# Reshaping a nanobody against a plasmid stabilization system protein

The surface this nanobody covers, on a plasmid stabilization system protein, consists of a loop and the strands beside it. The loop offers valine, tryptophan and phenylalanine for hydrophobic packing, while the strands present a tyrosine and negatively charged glutamates.

Target: MTWLVNFSAQAEKFLKQQRIPKDIIYRLIQKALMKFRGERININLKKLGGVWEGFYRIRKGKVRIMAEFNFDNASVYIEVIDWRGNAYKS

Starting nanobody: QVQLQESGGGLVQPGGSLRLSCAASGFTVRESLMYWVRQAPEKGLEWVSTIRSFDGRSYYKDSVKGRFTVSRDNAKNTLYLQMNSLKPEDAAQYYCAKANPSNYGRAYDGLDSDYRGQGTQVTVSS

Structure prediction before any mutation:
């Protein structure tokens, strides 16, 4: 099943401004999907609640991704990509 | 400039219904993660509902599932909260909010650095 990955306007802008290729994001999403299928994958993946209910946080290095996975239609929606922590850079 | 203005609160009997509105300006509601929080007197903020950008998938606190529906009208740039089967514990000041992705770790409860309106009061009395 081919998964579709959609990016919010914020996520698109961040990737463009930071010159981060989408391939990096696609590979992280692929790892998350493998872990959801029960494979032993080394990925920093956390289910969120409250305001972010329905979302997962994925961290790789200084980059953080907030994404929702819809298994009914095989789609991923990436709401946020930003730098880890309280500030944009440390 | 981002502005949010809530309206539609009021006094309702238990079991009654209200529809809250949140008029937004300075940004596009459909392209934002929008949510409702509420605050009862002498209590902290409580997350109520979230609506995801673009496709509008919605999420709810367990205690309001099946009774509350969040929605939006993208043409009017307005967020709504339909509240049915209201209970006394639903009485609160209700705020709509726009998530600020820049401060995600500190904005998870909705009020520190996210944008919000001044709120609208919901009172439930017998």
């Amino acid at each position: 099943m081919t998964w579709l990955v959609n990016f919010s306007a914020q996520a698109e802008k961040f990737l463009k401004q930071q010159r981060i290729p989408k391939d990096i994001i696609y590979r992280l999403i692929q790892k998350a999907l493998m872990k959801f299928r029960g494979e032993r994958i080394n990925i920093n993946l956390k289910k969120l609640g409250g305001v972010w209910e329905g979302f997962y946080r994925i961290r790789k290095g200084k980059v953080r991704i907030m994404a929702e996975f819809n298994f009914d239609n095989a789609s991923v929606y990436i709401e946020v990509i930003d730098w880890r922590g309280n500030a944009y850079k440390s | 400039q981002v502005q949010l203005q809530e309206s539609g609160g009021g006094l309702v009997q238990p079991g009654g219904s209200l529809r809250l509105s949140c008029a937004a300006s300075g940004f596009t509601v459909r392209e934002s993660l929008m949510y409702w929080v509420r605050q009862a007197p002498e209590k902290g903020l409580e997350w109520v509902s979230t609506i995801r950008s673009f496709d509008g998938r919605s999420y709810y606190k367990d205690s309001v599932k099946g009774r509350f529906t969040v929605s939006r009208d993208n043409a009017k740039n307005t967020l709504y909260l339909q509240m049915n089967s209201l209970k006394p514990e639903d009485a609160a000041q209700y705020y709509c909010a726009k998530a600020n992705p820049s401060n995600y770790g500190r904005a998870y409860d909705g009020l520190d650095s996210d944008y919000r309106g001044q709120g609208t009061q919901v009172t439930v009395s017998s």

Numbering runs sequentially along each chain and follows no antibody scheme. All structures and outcomes here are computed, and none has been confirmed by experiment. Each candidate is built on the best design so far, and only improvements are carried forward. Of the binder's three recognition loops, CDR1 holds position 33, CDR2 includes 52 to 59, and CDR3 includes 99 to 109.

## Arg52Tyr and Tyr104Arg

Binder Arg52 forms a salt bridge with target Glu68 and lies against Phe55 and Tyr77, while binder Tyr104 touches target Met66. The binder bearing both replacements is predicted to underperform the starting design. No reliable pose emerges, so losing the charge pair is only a possible cause.

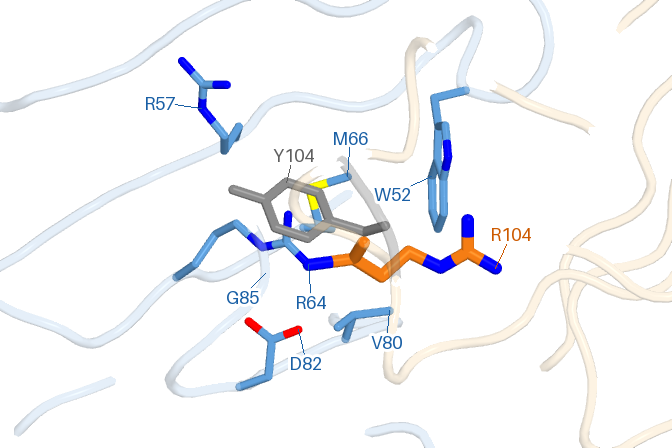
Tyr104Arg near target Arg64 and Met66, with the old side chain gray, the new one orange and target residues blue. These views use one predicted model apiece and draw its polar contacts as dashes; the discussion ignores those that don't recur across predictions.

## Leu33Asn and Pro101Leu

Binder Leu33 sits against target Trp52, Phe55 and Glu79, and binder Pro101 against target Val80. One would expect this candidate to bind about as tightly as the best design so far. The pose shifts, breaking binder Arg52's salt bridge. Asn33 only grazes the target, but Leu101 covers target Trp52, Glu79 and Val80, perhaps offsetting the losses.

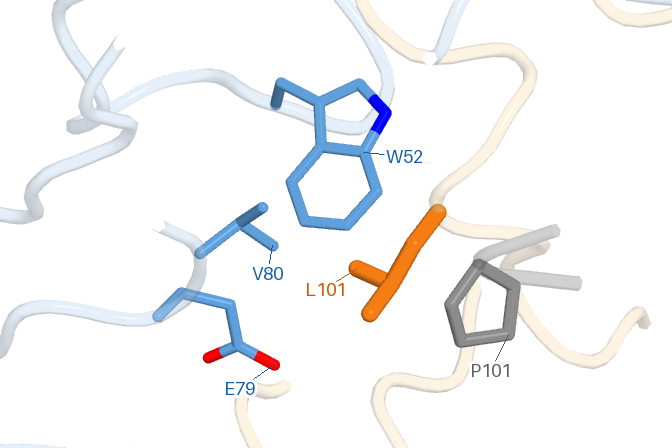
Pro101Leu near target Trp52, Glu79 and Val80, with the old binder overlaid on the new pose.

## Arg106Leu and Tyr108Trp

Binder Arg106 has no consistent partner, and Tyr108 just brushes target Val51. After these replacements, predicted binding stays about the same. Leu106 remains unengaged and Trp108 skims target Gly49 and Val51, so neither seems to bury much surface.

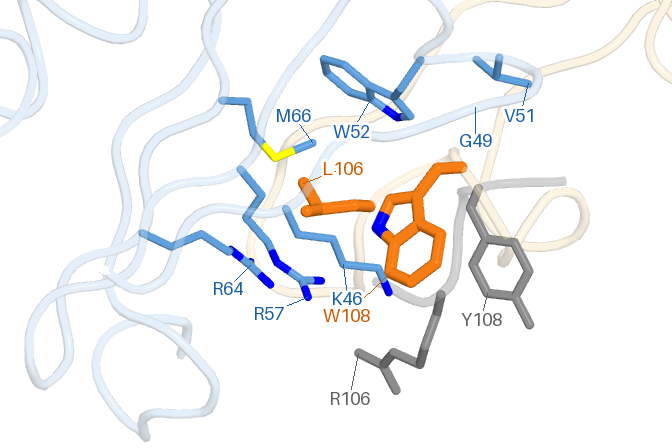
Tyr108Trp and Arg106Leu, with target Gly49, Val51 and Trp52.

## Ser102Phe and Arg106Ser

Neither of these binder residues contacts the target steadily. In the prediction, replacing them appears neutral. Phe102 grazes target Asn86 and Ser106 grazes target Trp52. Binder Tyr104 gains contacts with target Arg64 and Val80, without evident benefit.

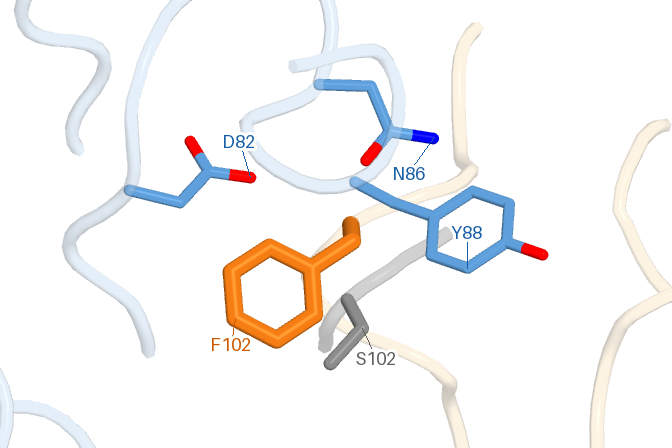
Ser102Phe near target Asp82, Asn86 and Tyr88.

## Tyr59Asn and Tyr104Gln

Binder Tyr59 lies across target Glu53, Gly54 and Glu68, hydrogen bonding to the last, while Tyr104 touches target Met66. With both replaced, the best design so far is expected to be matched. Asn59 hydrogen bonds to the target's Glu53 backbone and Gln104 rests on target Arg64 and Met66, possibly compensating for the lost rings.

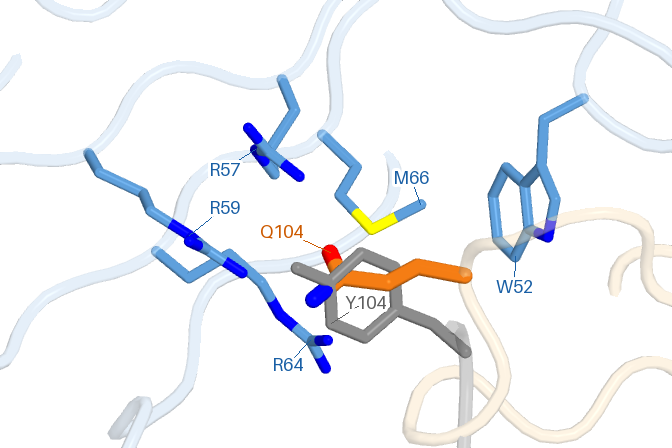
Tyr104Gln near target Arg64 and Met66, with the old binder overlaid on the new pose.

## Pro101Tyr

Binder Pro101 touches only target Val80. The binder bearing Pro101Tyr is predicted to outperform the best design so far, and the replacement is kept. Tyrosine retains that contact, reaches target Gln10, Trp52 and Glu79, and hydrogen bonds to Glu79. A large ring with a polar tip plausibly suits this mixed surface.

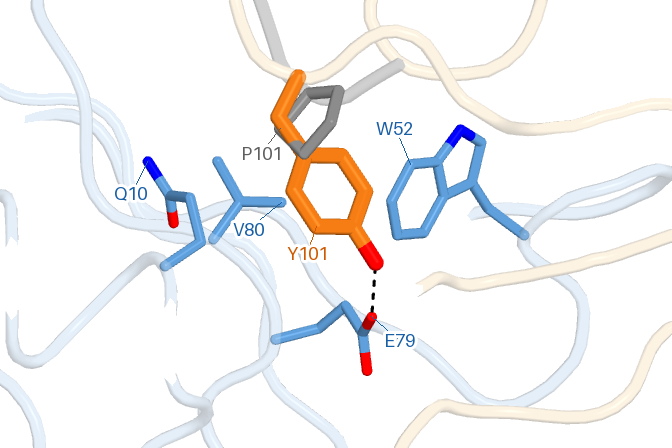
Pro101Tyr with target Gln10, Trp52, Glu79 and Val80.

## Asn103Phe and Tyr108Pro

Binder Asn103 rests on target Tyr88, and binder Tyr108 on target Trp52. One would expect this candidate to bind more tightly, so both replacements carry forward. Phe103 meets target Phe14 and Asp82, while Pro108 only skims target Arg64. Aromatic packing may help, as may a stiffer loop, but their contributions cannot be separated.

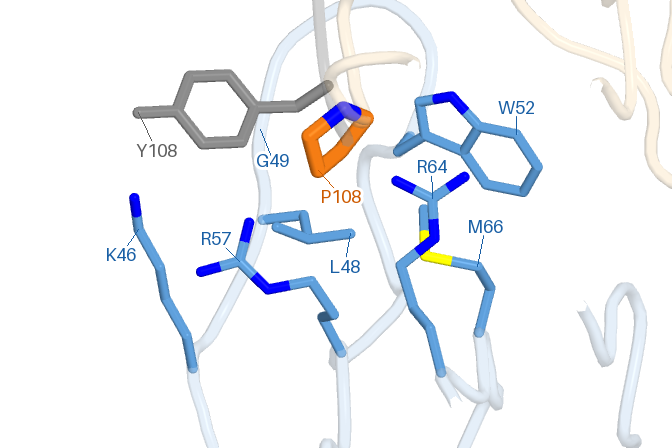
Tyr108Pro near target Trp52 and Arg64.

## Leu33Ile and Asp109Glu

Binder Leu33 contacts target Trp52, Phe55 and Glu79, whereas Asp109 has no steady partner. After these replacements, the binder is predicted to bind far more loosely. There is no dependable pose to explain why, though isoleucine's branch near the backbone may fit poorly.

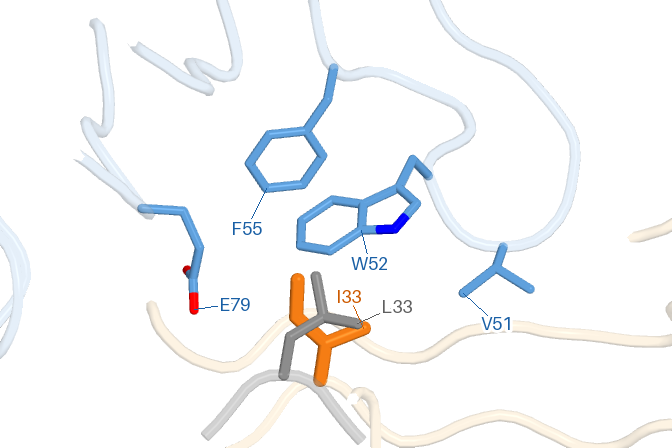
Leu33Ile with target Trp52, Phe55 and Glu79.

## Leu33Met

Here binder Leu33, against the same three target residues, changes alone. The replacement appears to compromise modelled binding. Methionine keeps target Trp52 and Glu79 but loses Phe55, suggesting that shape matters here as well as hydrophobicity.

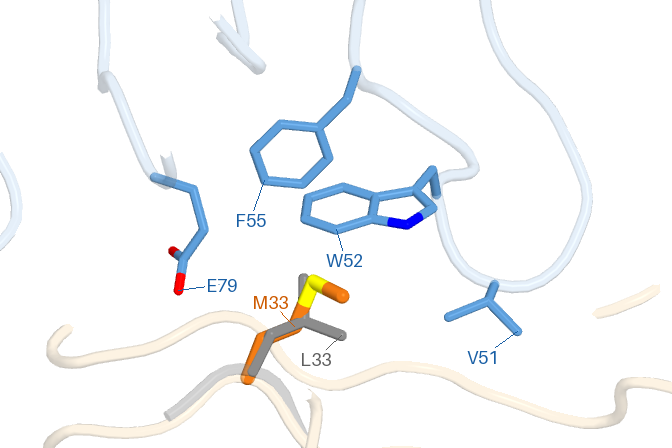
Leu33Met with target Trp52, Phe55 and Glu79.

## Tyr59Ser

Binder Tyr59 spans target Glu53, Gly54 and Glu68. If serine takes its place, the best design so far is expected to remain the better binder. Ser59 keeps only Glu53, and binder Arg52 loses target Tyr77. Serine may be too short to supply either tyrosine's coverage or the backbone hydrogen bond that asparagine makes.

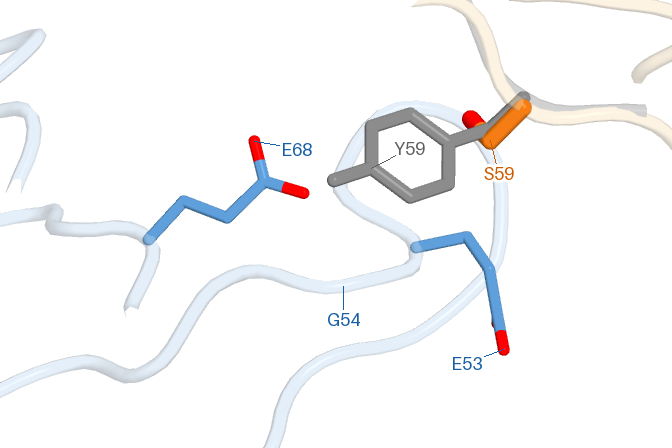
Tyr59Ser with target Glu53, Gly54 and Glu68.

## Tyr59Glu and Arg106Leu

Binder Tyr59 again starts across target Glu53, Gly54 and Glu68, and Arg106 lacks a steady contact. The binder bearing both replacements is predicted to underperform by a wide margin, and its pose is uncertain. Because Arg106Leu is tolerated in an earlier pair, repulsion between Glu59 and the target's glutamates is the likelier cause.

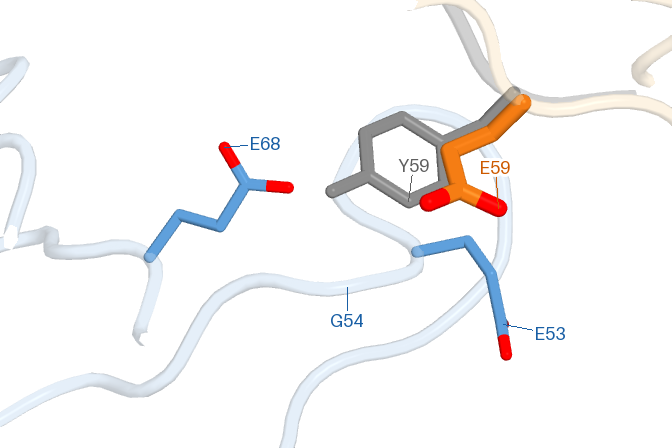
Tyr59Glu with target Glu53, Gly54 and Glu68.

## Tyr59Trp and Ala99Pro

Binder Tyr59 covers that same acidic patch, and Ala99 just reaches target Trp52. One would expect this candidate to bind more tightly than the best design so far, and both replacements are kept. Trp59 extends its coverage to target Phe55, and Pro99 settles against target Trp52. Binder Tyr101 lets go of target Glu79, which gains a backbone hydrogen bond with binder Leu33. Fuller packing around the target's aromatic loop probably helps, though neither replacement is tested alone.

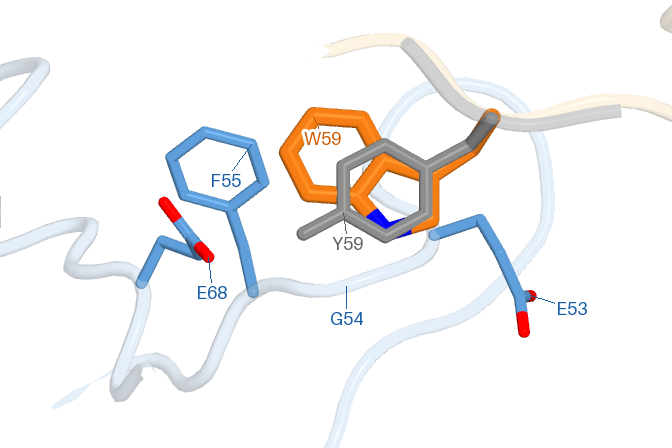
Tyr59Trp with target Glu53, Gly54, Phe55 and Glu68.

## Arg52Ser and Gly105Ser

Binder Arg52 pairs with target Glu68 and lies on Phe55 and Tyr77, while binder Gly105 brushes target Trp83 and Tyr88. These replacements appear to compromise predicted binding severely. The pose shifts, and both serines make only glancing contacts. Losing arginine's reach and charge together is a plausible cause, although losing glycine's flexibility could contribute.

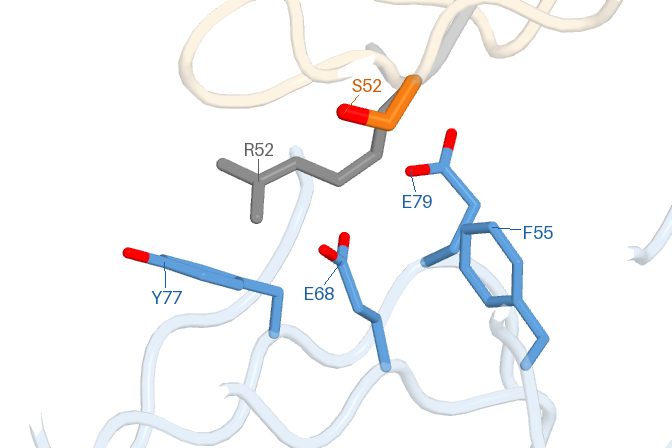
Arg52Ser with target Phe55, Glu68, Tyr77 and Glu79.

## Leu33Lys and Asp109Arg

Binder Leu33 sits on target Trp52, Phe55 and Glu79, and Asp109 now forms a salt bridge with target Lys89. If both are replaced, the best design so far is expected to stay ahead. Lys33 hydrogen bonds to the target's Val51 backbone but loses Phe55. Arg109 touches target Lys89, putting like charges together. Either change could be responsible.

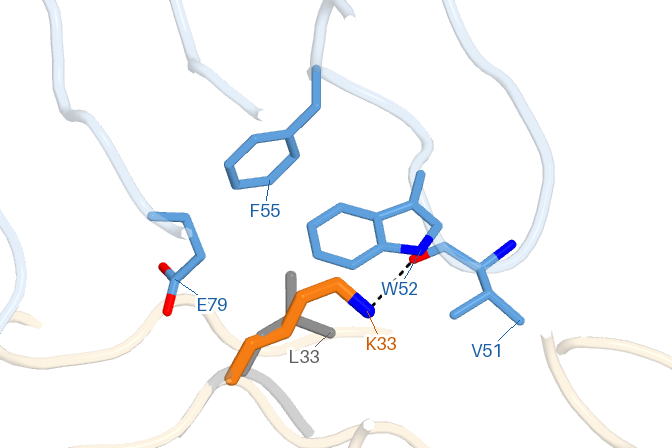
Leu33Lys with target Val51, Trp52, Phe55 and Glu79.

## Arg57Asn and Asp109Tyr

Binder Arg57 and Asp109 form salt bridges with target Glu68 and Lys89, respectively. The binder bearing these replacements is predicted to fall far behind the best design so far. Asn57 scarcely reaches Glu68, and Tyr109 moves against target Trp52 and Arg64. The new packing apparently cannot make up for the lost charge pairs.

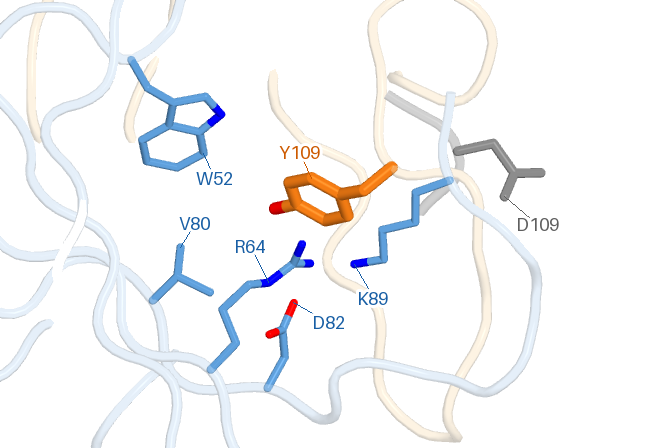
Asp109Tyr with target Trp52, Arg64 and Lys89.

## Leu33Tyr and Gly105Met

Binder Leu33 touches target Trp52, Phe55 and Glu79, and Gly105 grazes target Trp83 and Tyr88. One would expect this candidate to bind much more weakly. Tyr33 keeps leucine's partners and Met105 gains target Arg64, Val80 and Asp82, so local contacts do not explain the drop. Added bulk may disturb the fit elsewhere, since binder Phe54 loses target Tyr77 and binder Phe103 loses target Lys13.

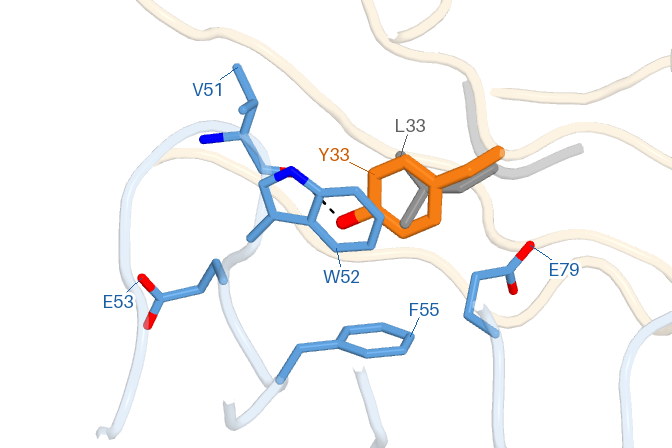
Leu33Tyr with target Val51, Trp52, Phe55 and Glu79.

## Arg57Asn

Binder Arg57, paired with target Glu68, now changes alone. After this replacement, the binder is predicted to bind far more loosely. Asn57 holds no steady contact, and binder Phe103 loses target Gln10, Lys13 and Gln17. This replacement is thus enough for a large loss, suggesting that the salt bridge helps position the whole binder.

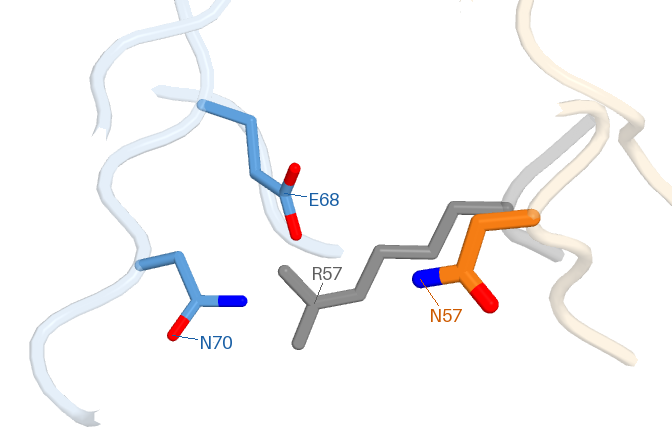
Arg57Asn with target Glu68 and Asn70.

## The final design

The best design overall carries Tyr59Trp, Ala99Pro, Pro101Tyr, Asn103Phe and Tyr108Pro. It is predicted to bind far better than the starting nanobody, with moderate confidence in the modelled interface.

Final nanobody: QVQLQESGGGLVQPGGSLRLSCAASGFTVRESLMYWVRQAPEKGLEWVSTIRSFDGRSWYKDSVKGRFTVSRDNAKNTLYLQMNSLKPEDAAQYYCAKPNYSFYGRAPDGLDSDYRGQGTQVTVSS

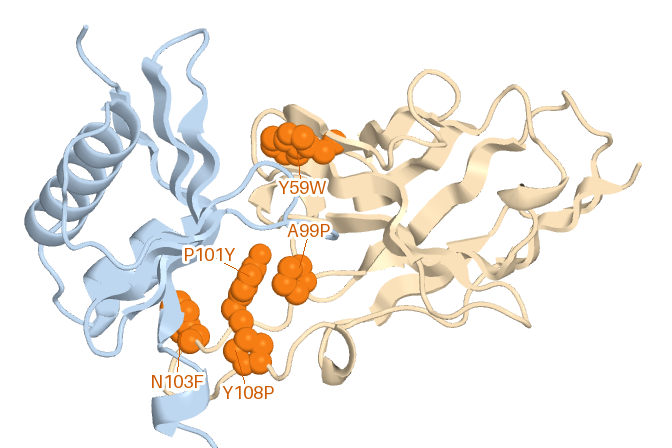
The final complex, with the target pale blue, the binder pale orange and side chains that differ from the start as orange spheres.

## What this target wants from a binder

The predictions favor long, positive side chains at binder positions 52 and 57, facing target Glu68, with the clearest evidence for Arg57. Around target Trp52 and Phe55, they favor close packing by binder Leu33 and the pair Trp59 and Pro99. In CDR3, they favor aromatic rings that reach the target's helix: Tyr101, beneficial by itself, at target Gln10 and Val80, and Phe103, tested only together with Pro108, at target Phe14.

They disfavor shortening either arginine to a neutral residue, or placing serine or probably glutamate at binder position 59. No candidate replacing Leu33 improves predicted binding, even with another hydrophobic side chain. Binder Asp109 is worth keeping opposite target Lys89, though it is never tested alone, while position 106 shows little sign of mattering.